The target is the PH domain of mouse cytoplasmic tyrosine-protein kinase BMX.

Target sequence: KSILEELLLKKSQQKKKMSPNNYKERLFVLTKTSLSYYEYDKMKRGSRKGSIEIKKIRCVEKVNLEEQTPVERQYPFQIVYKDGLLYVYASNEESRCQWLKALQKEIR

Starting antibody Fv, numbered sequentially along each chain: VH: QVQLVQSGAEVKKPGASVKVSCKASGYTFTRDTAHWVRQAPGQGLEWMGRIISDIDIIKYAPRLQDRVTMTRDTSTSTVYMELSSLRSEDTAVYYCARRPANKKEYWGQGTTVTVSS VL: DVVMTQSPLSLPVTLGQPASISCKSSQSVQKKRIIGTVNWFQQRPGQSPRRLIYEISKRASGVPDRFSGSGSGTDFTLKISRVEAEDVGVYYCMQEIFGRSTFGQGTRLEIK

This is the structural model for those sequences.
Amino acid sequence: KSILEELLLKKSQQKKKMSPNNYKERLFVLTKTSLSYYEYDKMKRGSRKGSIEIKKIRCVEKVNLEEQTPVERQYPFQIVYKDGLLYVYASNEESRCQWLKALQKEIR
Amino acid sequence: QVQLVQSGAEVKKPGASVKVSCKASGYTFTRDTAHWVRQAPGQGLEWMGRIISDIDIIKYAPRLQDRVTMTRDTSTSTVYMELSSLRSEDTAVYYCARRPANKKEYWGQGTTVTVSS
Amino acid sequence: DVVMTQSPLSLPVTLGQPASISCKSSQSVQKKRIIGTVNWFQQRPGQSPRRLIYEISKRASGVPDRFSGSGSGTDFTLKISRVEAEDVGVYYCMQEIFGRSTFGQGTRLEIK
Repeated sequence: KSILEELLLKKSQQKKKMSPNNYKERLFVLTKTSLSYYEYDKMKRGSRKGSIEIKKIRCVEKVNLEEQTPVERQYPFQIVYKDGLLYVYASNEESRCQWLKALQKEIR
Repeated sequence: QVQLVQSGAEVKKPGASVKVSCKASGYTFTRDTAHWVRQAPGQGLEWMGRIISDIDIIKYAPRLQDRVTMTRDTSTSTVYMELSSLRSEDTAVYYCARRPANKKEYWGQGTTVTVSS
Repeated sequence: DVVMTQSPLSLPVTLGQPASISCKSSQSVQKKRIIGTVNWFQQRPGQSPRRLIYEISKRASGVPDRFSGSGSGTDFTLKISRVEAEDVGVYYCMQEIFGRSTFGQGTRLEIK
């Protein structure tokens, strides 16, 4: 079953060098086997927009991103995995620490 | 001196729409989260929705999502709330609240919307 | 559906005495770990609301230190260590979960 669920802001992959940064709110769900993220509407989970197997995650860590985001989303961390990199923005420091602790426990 | 100034009071008939504005003055808000909250006469506060204004990420209260639209104009530091298909139970004071920082939150003066036939 | 239940709904207090307002959330009955937050607001008679507490226990700018918030899980509390005349008004908790917020019904604080 899920270990942790939260609506977080995620940075979209840039398709062009000069495109504006795009961000999406996603419901992130951590299980023992995967980290998945979904559209979330009407108090329920929508379509799955991505999933990363825990065994493919190399590390998770706080980051300092120089880009500016809205005040309530200024606690970024990154998830480095076999096929890429994901930037996720928590709403406060406690939330960021909870995610890092949970993810680090599961990727050991 | 930071002030949020909302548009003036409105009287509407059932079925009409209303659009309330909330402009920041005395300071330019470049990054904030704006909330809309209403209060019917003699009642408590009801959250209507919020917009993360810099990046247009919006959530609405489920009861209102089919009738409410929130927008912004960053060049004028203004956010808007539009409520359509008005009913008498929509009679309320409508407040905007804006957060330019985690511990700073400003509220507009409120806009009275009266819906009567 | 999230319901925030405040108690008491009416709170008469003697000047200089402490006051405590409880707020309980219905959302915690889910079996998963759900991350959210709770804010507290004050509305003085005839005025717009004002945020007192954010992130469960942090005071907003300009809020006196006699106001404090605490809680976890489903149970949250606002305390006023020494009630002053200016504290008269209605107090609301608000839970934010999954990008949506819900106010409690309010607690009217009065000086008796």

Every structure and binding outcome here was computed, and none was measured in an experiment.

## Candidate 1: VL 98

The first edit was F to V at position 98 of VL, in CDR-L3. The phenylalanine lay against target E5, E6, L27 and Y40. This candidate was predicted to bind far more weakly than the start, which remained the current lead. No reliable pose emerged, but valine was probably too small to cover the surface that the ring had spanned.

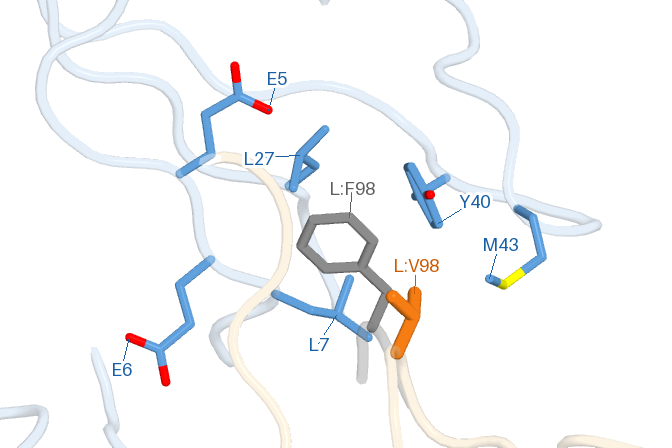
F to V at VL position 98, with the old side chain in gray, the new one in orange, and target E5, E6, L27 and Y40 among the residues in blue. These views use one predicted model apiece and draw its polar contacts as dashes; the text follows the consensus of the predictions, so the two can differ.

## Candidate 2: VH 31 and VL 98

Next, R to N at VH position 31 was paired with F to K at VL position 98. The arginine, in CDR-H1, rested on target P70, and the phenylalanine on the patch around target L27. Computed binding went down sharply. The complex could not be modelled with confidence. Lysine may have been a poor substitute for a nonpolar ring, though either edit could have caused the loss.

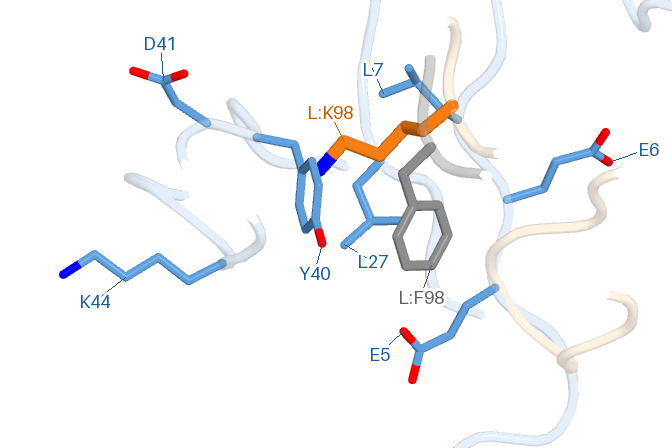
F to K at VL position 98, overlaid on the lead's pose near target E5, L27 and Y40.

## Candidate 3: VH 50

In CDR-H2, R to Y at VH position 50 replaced an arginine that formed a salt bridge with target E25. The calculation strongly disfavored it and gave no trustworthy pose. Tyrosine can donate a hydrogen bond but carries no positive charge, so losing the ion pair was the likely cost.

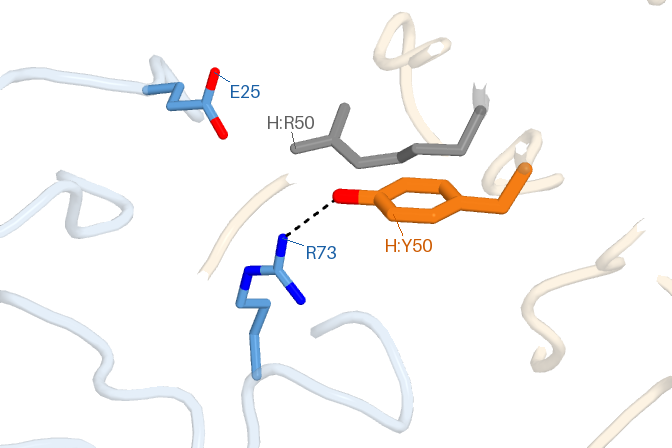
R to Y at VH position 50, with target E25 and R73.

## Candidate 4: VL 98

F to E at VL position 98 exchanged the ring lying on target E5, E6, L27 and Y40 for an acid. It came out far behind in the prediction. Its contacts were uncertain, but a carboxylate would plausibly repel the two target glutamates while giving up the nonpolar packing.

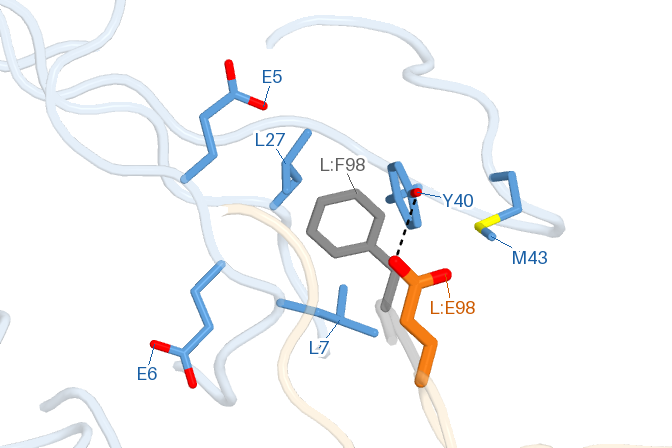
F to E at VL position 98, beside target E5, E6, L27 and Y40.

## Candidate 5: VH 101

In CDR-H3, the edit was A to W at VH position 101, where alanine only grazed target V71. This was computed to be highly unfavorable, and the antibody found no convincing placement. A light contact need not mean spare room, and the indole may simply not have fitted.

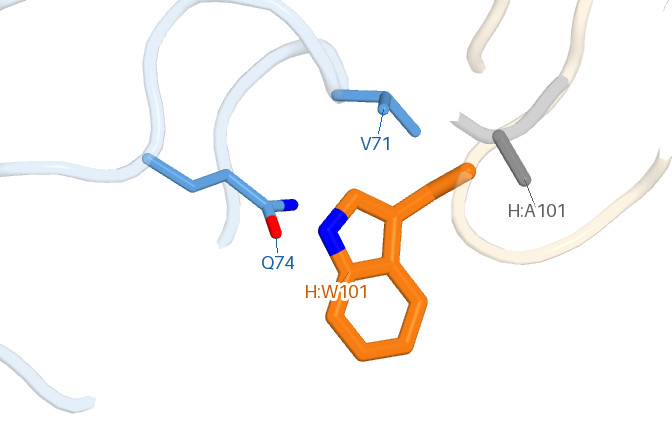
A to W at VH position 101, overlaid on the lead's pose near target V71 and Q74.

## Candidate 6: VL 34

I to D at VL position 34 changed a CDR-L1 residue that just brushed target E5. Predicted binding became much weaker, with no dependable pose. So slight a contact hardly explained the drop. Possibly the new negative charge was repelled by target E5 and E6, or it unsettled the loop.

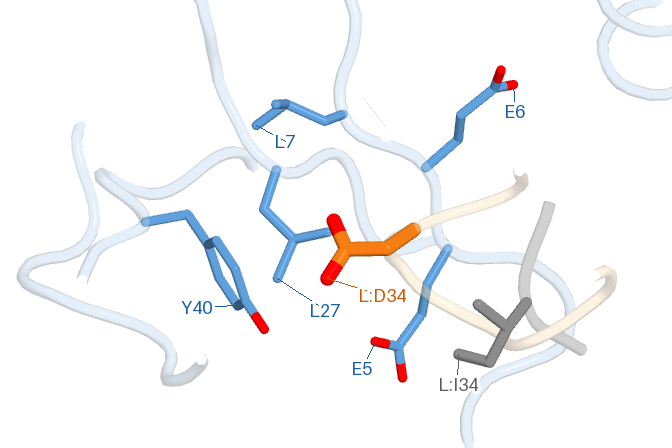
I to D at VL position 34, overlaid on the lead's pose near target E5, E6 and L7.

## Candidate 7: VH 31

R to L at VH position 31 replaced the arginine on target P70, this time alone. The candidate came out behind in the prediction, and its pose was unresolved. Leucine can pack against proline, so the result suggested that arginine's reach or polar tip also mattered.

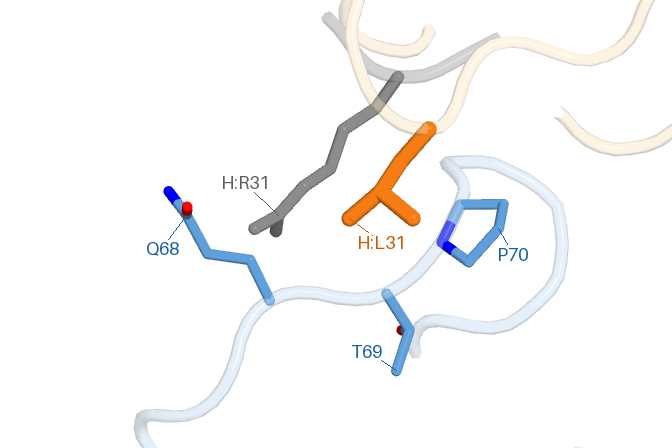
R to L at VH position 31, overlaid on the lead's pose near target Q68, T69 and P70.

## Candidate 8: VH 59

The edit K to Y at VH position 59 concerned the other CDR-H2 residue in a salt bridge with target E25. Computed binding went down. There was no reliable structure to inspect, but as at VH 50, a neutral ring probably could not stand in for a positive charge.

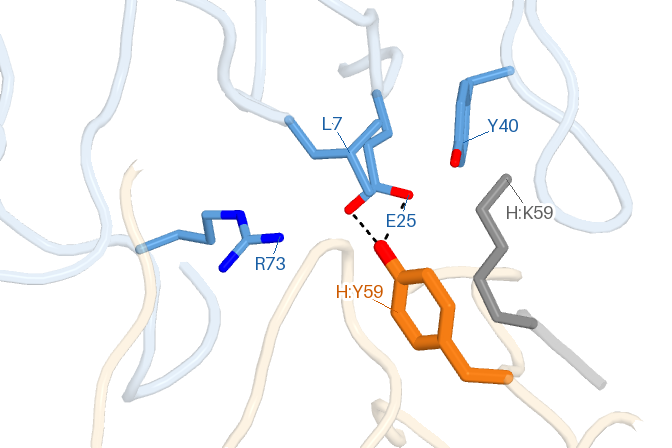
K to Y at VH position 59, with target L7, E25, Y40 and R73.

## Candidate 9: VL 35 and 98

This candidate combined I to V at position 35 and F to L at position 98, both in VL. The isoleucine touched target L4, E6 and Q98, and its backbone hydrogen-bonded to that of target E5. The phenylalanine covered the neighboring patch. The pair was predicted to bind far more weakly and yielded no credible pose. Both edits kept nonpolar character while trimming volume, which hinted that close fit mattered at one or both sites.

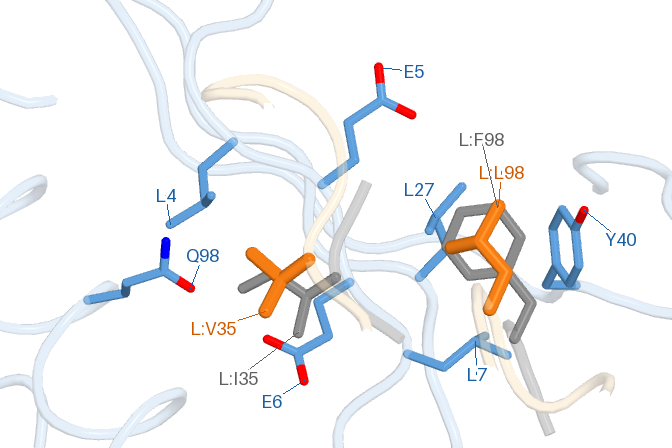
I to V at VL position 35 and F to L at VL position 98, with target L4, E6, L27, Y40 and Q98.

## Candidate 10: VH 57 and VL 98

I to L at VH position 57 came with F to H at VL position 98. The isoleucine leaned on target E25, and the phenylalanine on target E5, E6, L27 and Y40. The calculation disfavored the pair and left its placement uncertain. The loss was milder than with the other VL 98 variants, perhaps because histidine kept a flat ring, though the second edit clouded that comparison.

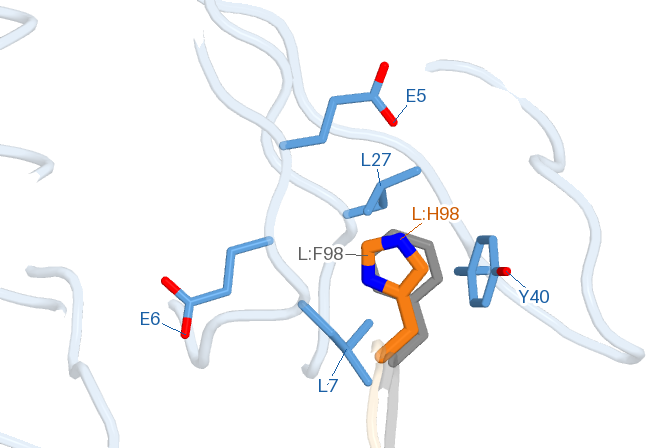
F to H at VL position 98, among target E5, E6, L7, L27 and Y40.

## Candidate 11: VH 31 and 55

VH then received R to W at position 31 and I to W at position 55. The old residues contacted target P70 and Y23, respectively. Computed binding fell steeply, and no clear pose was found. The large rings may have crowded the interface, but their separate effects were unknown.

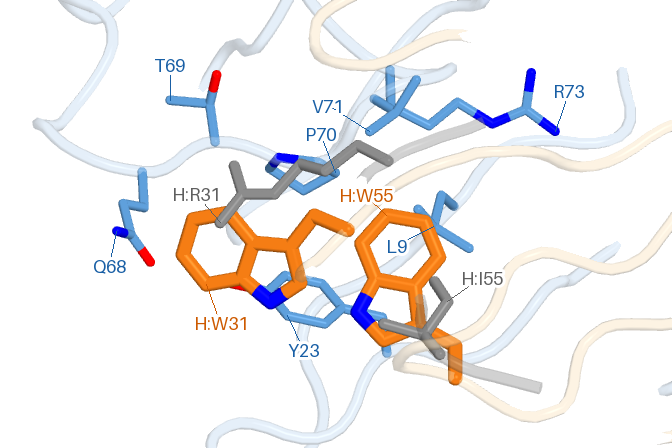
R to W at VH position 31 and I to W at VH position 55, with target L9, Y23, Q68 and P70.

## Candidate 12: VH 31 and VL 35

R to D at VH position 31 reversed the charge beside target P70, while I to V at VL position 35 shortened the side chain on target L4, E6 and Q98. Together they were computed to be very unfavorable, so the start was still the current lead. With no secure pose, lost packing at either site was only a plausible explanation.

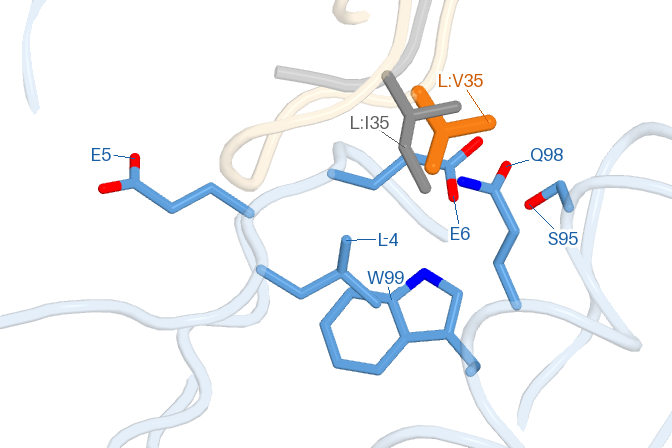
I to V at VL position 35, overlaid on the lead's pose near target L4, E6, Q98 and W99.

## Candidate 13: VH 53

The next edit was S to V at VH position 53, a CDR-H2 residue with no persistent target contact. The candidate was predicted to bind far more tightly and became the current lead.

The valine made no lasting contact either. Elsewhere, VH R31 gained packing on target T69, a hydrogen bond to that residue's backbone, and a backbone-to-backbone hydrogen bond with target V71. VH N102 lost its packing on target V71. The benefit was presumably indirect, with the branched, nonpolar valine perhaps steadying CDR-H2 and the adjacent CDR-H1.

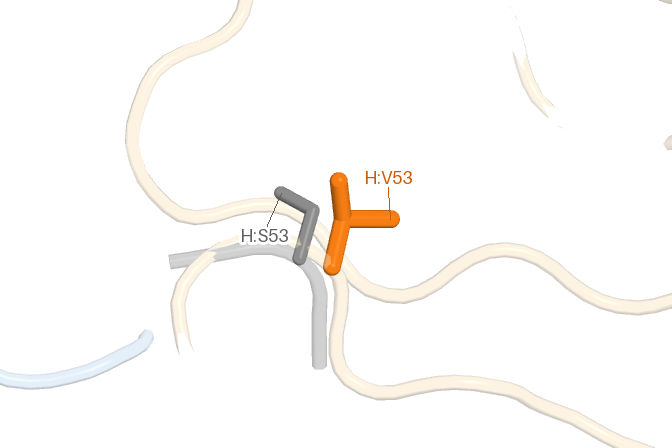
S to V at VH position 53, with no target residue near enough to be drawn.

## Candidate 14: VH 55 and 102

With VH V53 carried forward, the edits were I to Y at position 55 and N to Y at position 102, both in VH. In the current lead, the isoleucine lay against target L9, Y23 and P70, while the asparagine skimmed target V71, E72 and Y75. This candidate came out behind in the prediction. VH Y55 kept target Y23 and P70 but lost L9, and VH Y102 reached target L65. The flat ring may have fitted VH 55 less well, although neither edit was tested alone.

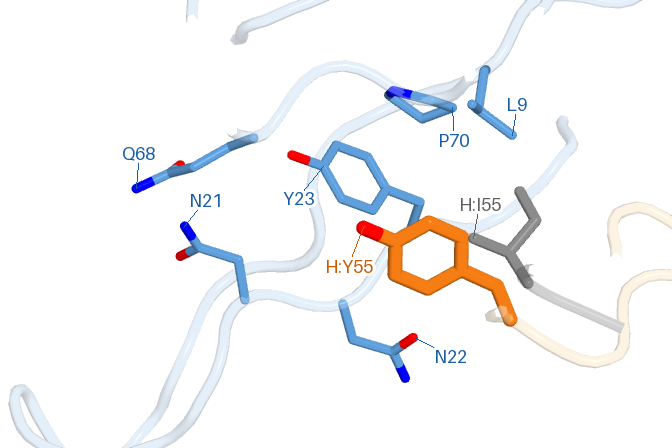
I to Y at VH position 55, with target L9, Y23 and P70.

## Candidate 15: VH 31 and VL 35

R to Q at VH position 31 was combined with I to Y at VL position 35. The arginine now engaged the target loop from Q68 to V71 through packing and hydrogen bonds. The isoleucine touched target L4, E6, Q98 and W99 and paired its backbone with target E5. The calculation heavily disfavored the combination.

The pose shifted. VH Q31 retained only target P70. VL Y35 contacted target E6, S95 and Q98, hydrogen-bonding to the last, but lost L4, W99 and the backbone pairing. VH T33 gained a hydrogen bond to target E72 and VH D54 a salt bridge with target R73, while VH I52 and I55 left target P70. The new polar contacts apparently could not repay the lost fit.

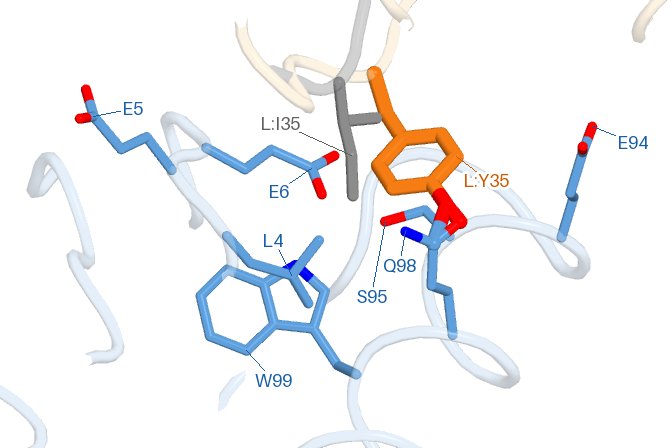
I to Y at VL position 35, with target L4, E6, S95, Q98 and W99.

## Candidate 16: VL 32 and 100

Here VL carried K to G at position 32 and R to I at position 100. The lysine made only glancing contact with target L4 and Q98, as did the arginine with target Y40 and M43. Computed binding went up, and both edits joined the current lead.

VL G32 had no sustained contact, and VL I100 merely brushed target M43. VH R31 lost its backbone bond with target V71, and VH I52 its packing on target P70. These contacts did not explain the gain. Glycine may have relaxed CDR-L1, but neither edit could be credited alone.

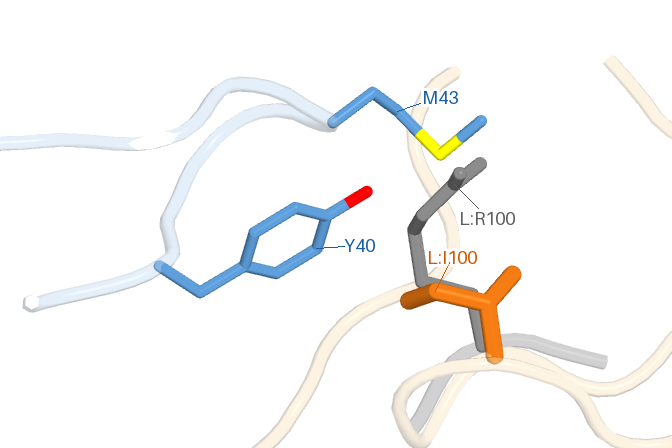
R to I at VL position 100, with target Y40 and M43.

## What the predictions favored

Candidate 16 was the best overall and was predicted to bind far more tightly than the start, with a confidently modelled interface. It carried S to V at VH position 53, K to G at VL position 32, and R to I at VL position 100.

Final sequence: VH: QVQLVQSGAEVKKPGASVKVSCKASGYTFTRDTAHWVRQAPGQGLEWMGRIIVDIDIIKYAPRLQDRVTMTRDTSTSTVYMELSSLRSEDTAVYYCARRPANKKEYWGQGTTVTVSS VL: DVVMTQSPLSLPVTLGQPASISCKSSQSVQKGRIIGTVNWFQQRPGQSPRRLIYEISKRASGVPDRFSGSGSGTDFTLKISRVEAEDVGVYYCMQEIFGISTFGQGTRLEIK

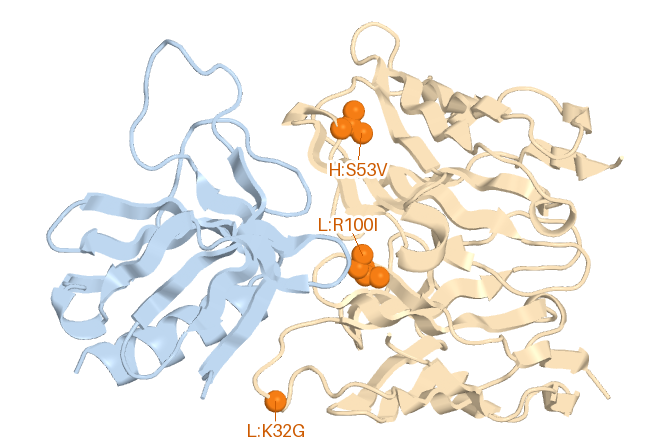
The whole final complex, with the target in pale blue, the binder in pale orange, and side chains that differ from the start as orange spheres.

In VL, the predictions favored closely fitting nonpolar side chains. Phenylalanine at 98 covered target E5, E6, L7, L27 and Y40, and isoleucine at 34 lay on target E5. Isoleucine at 35 met target L4, E6, Q98 and W99, though it was only ever edited alongside another position. VL R33 and I35 both paired their backbones with target E5.

In VH, they favored positive charges at 50 and 59 facing target E25, and arginine at 31 against target Q68 and P70. Isoleucine at 55 appeared to suit target L9, Y23 and P70, again on evidence from paired edits. VH R99 formed a salt bridge with target E72 but was never varied.

The calculation disfavored acids near target E5 and E6, tyrosine in place of the charges facing target E25, a smaller side chain at VL 98, and tryptophan at VH 101. The predicted gains came from keeping the main contact residues and editing positions that had little or no contact with the target: valine at VH 53, and glycine at VL 32 together with isoleucine at VL 100.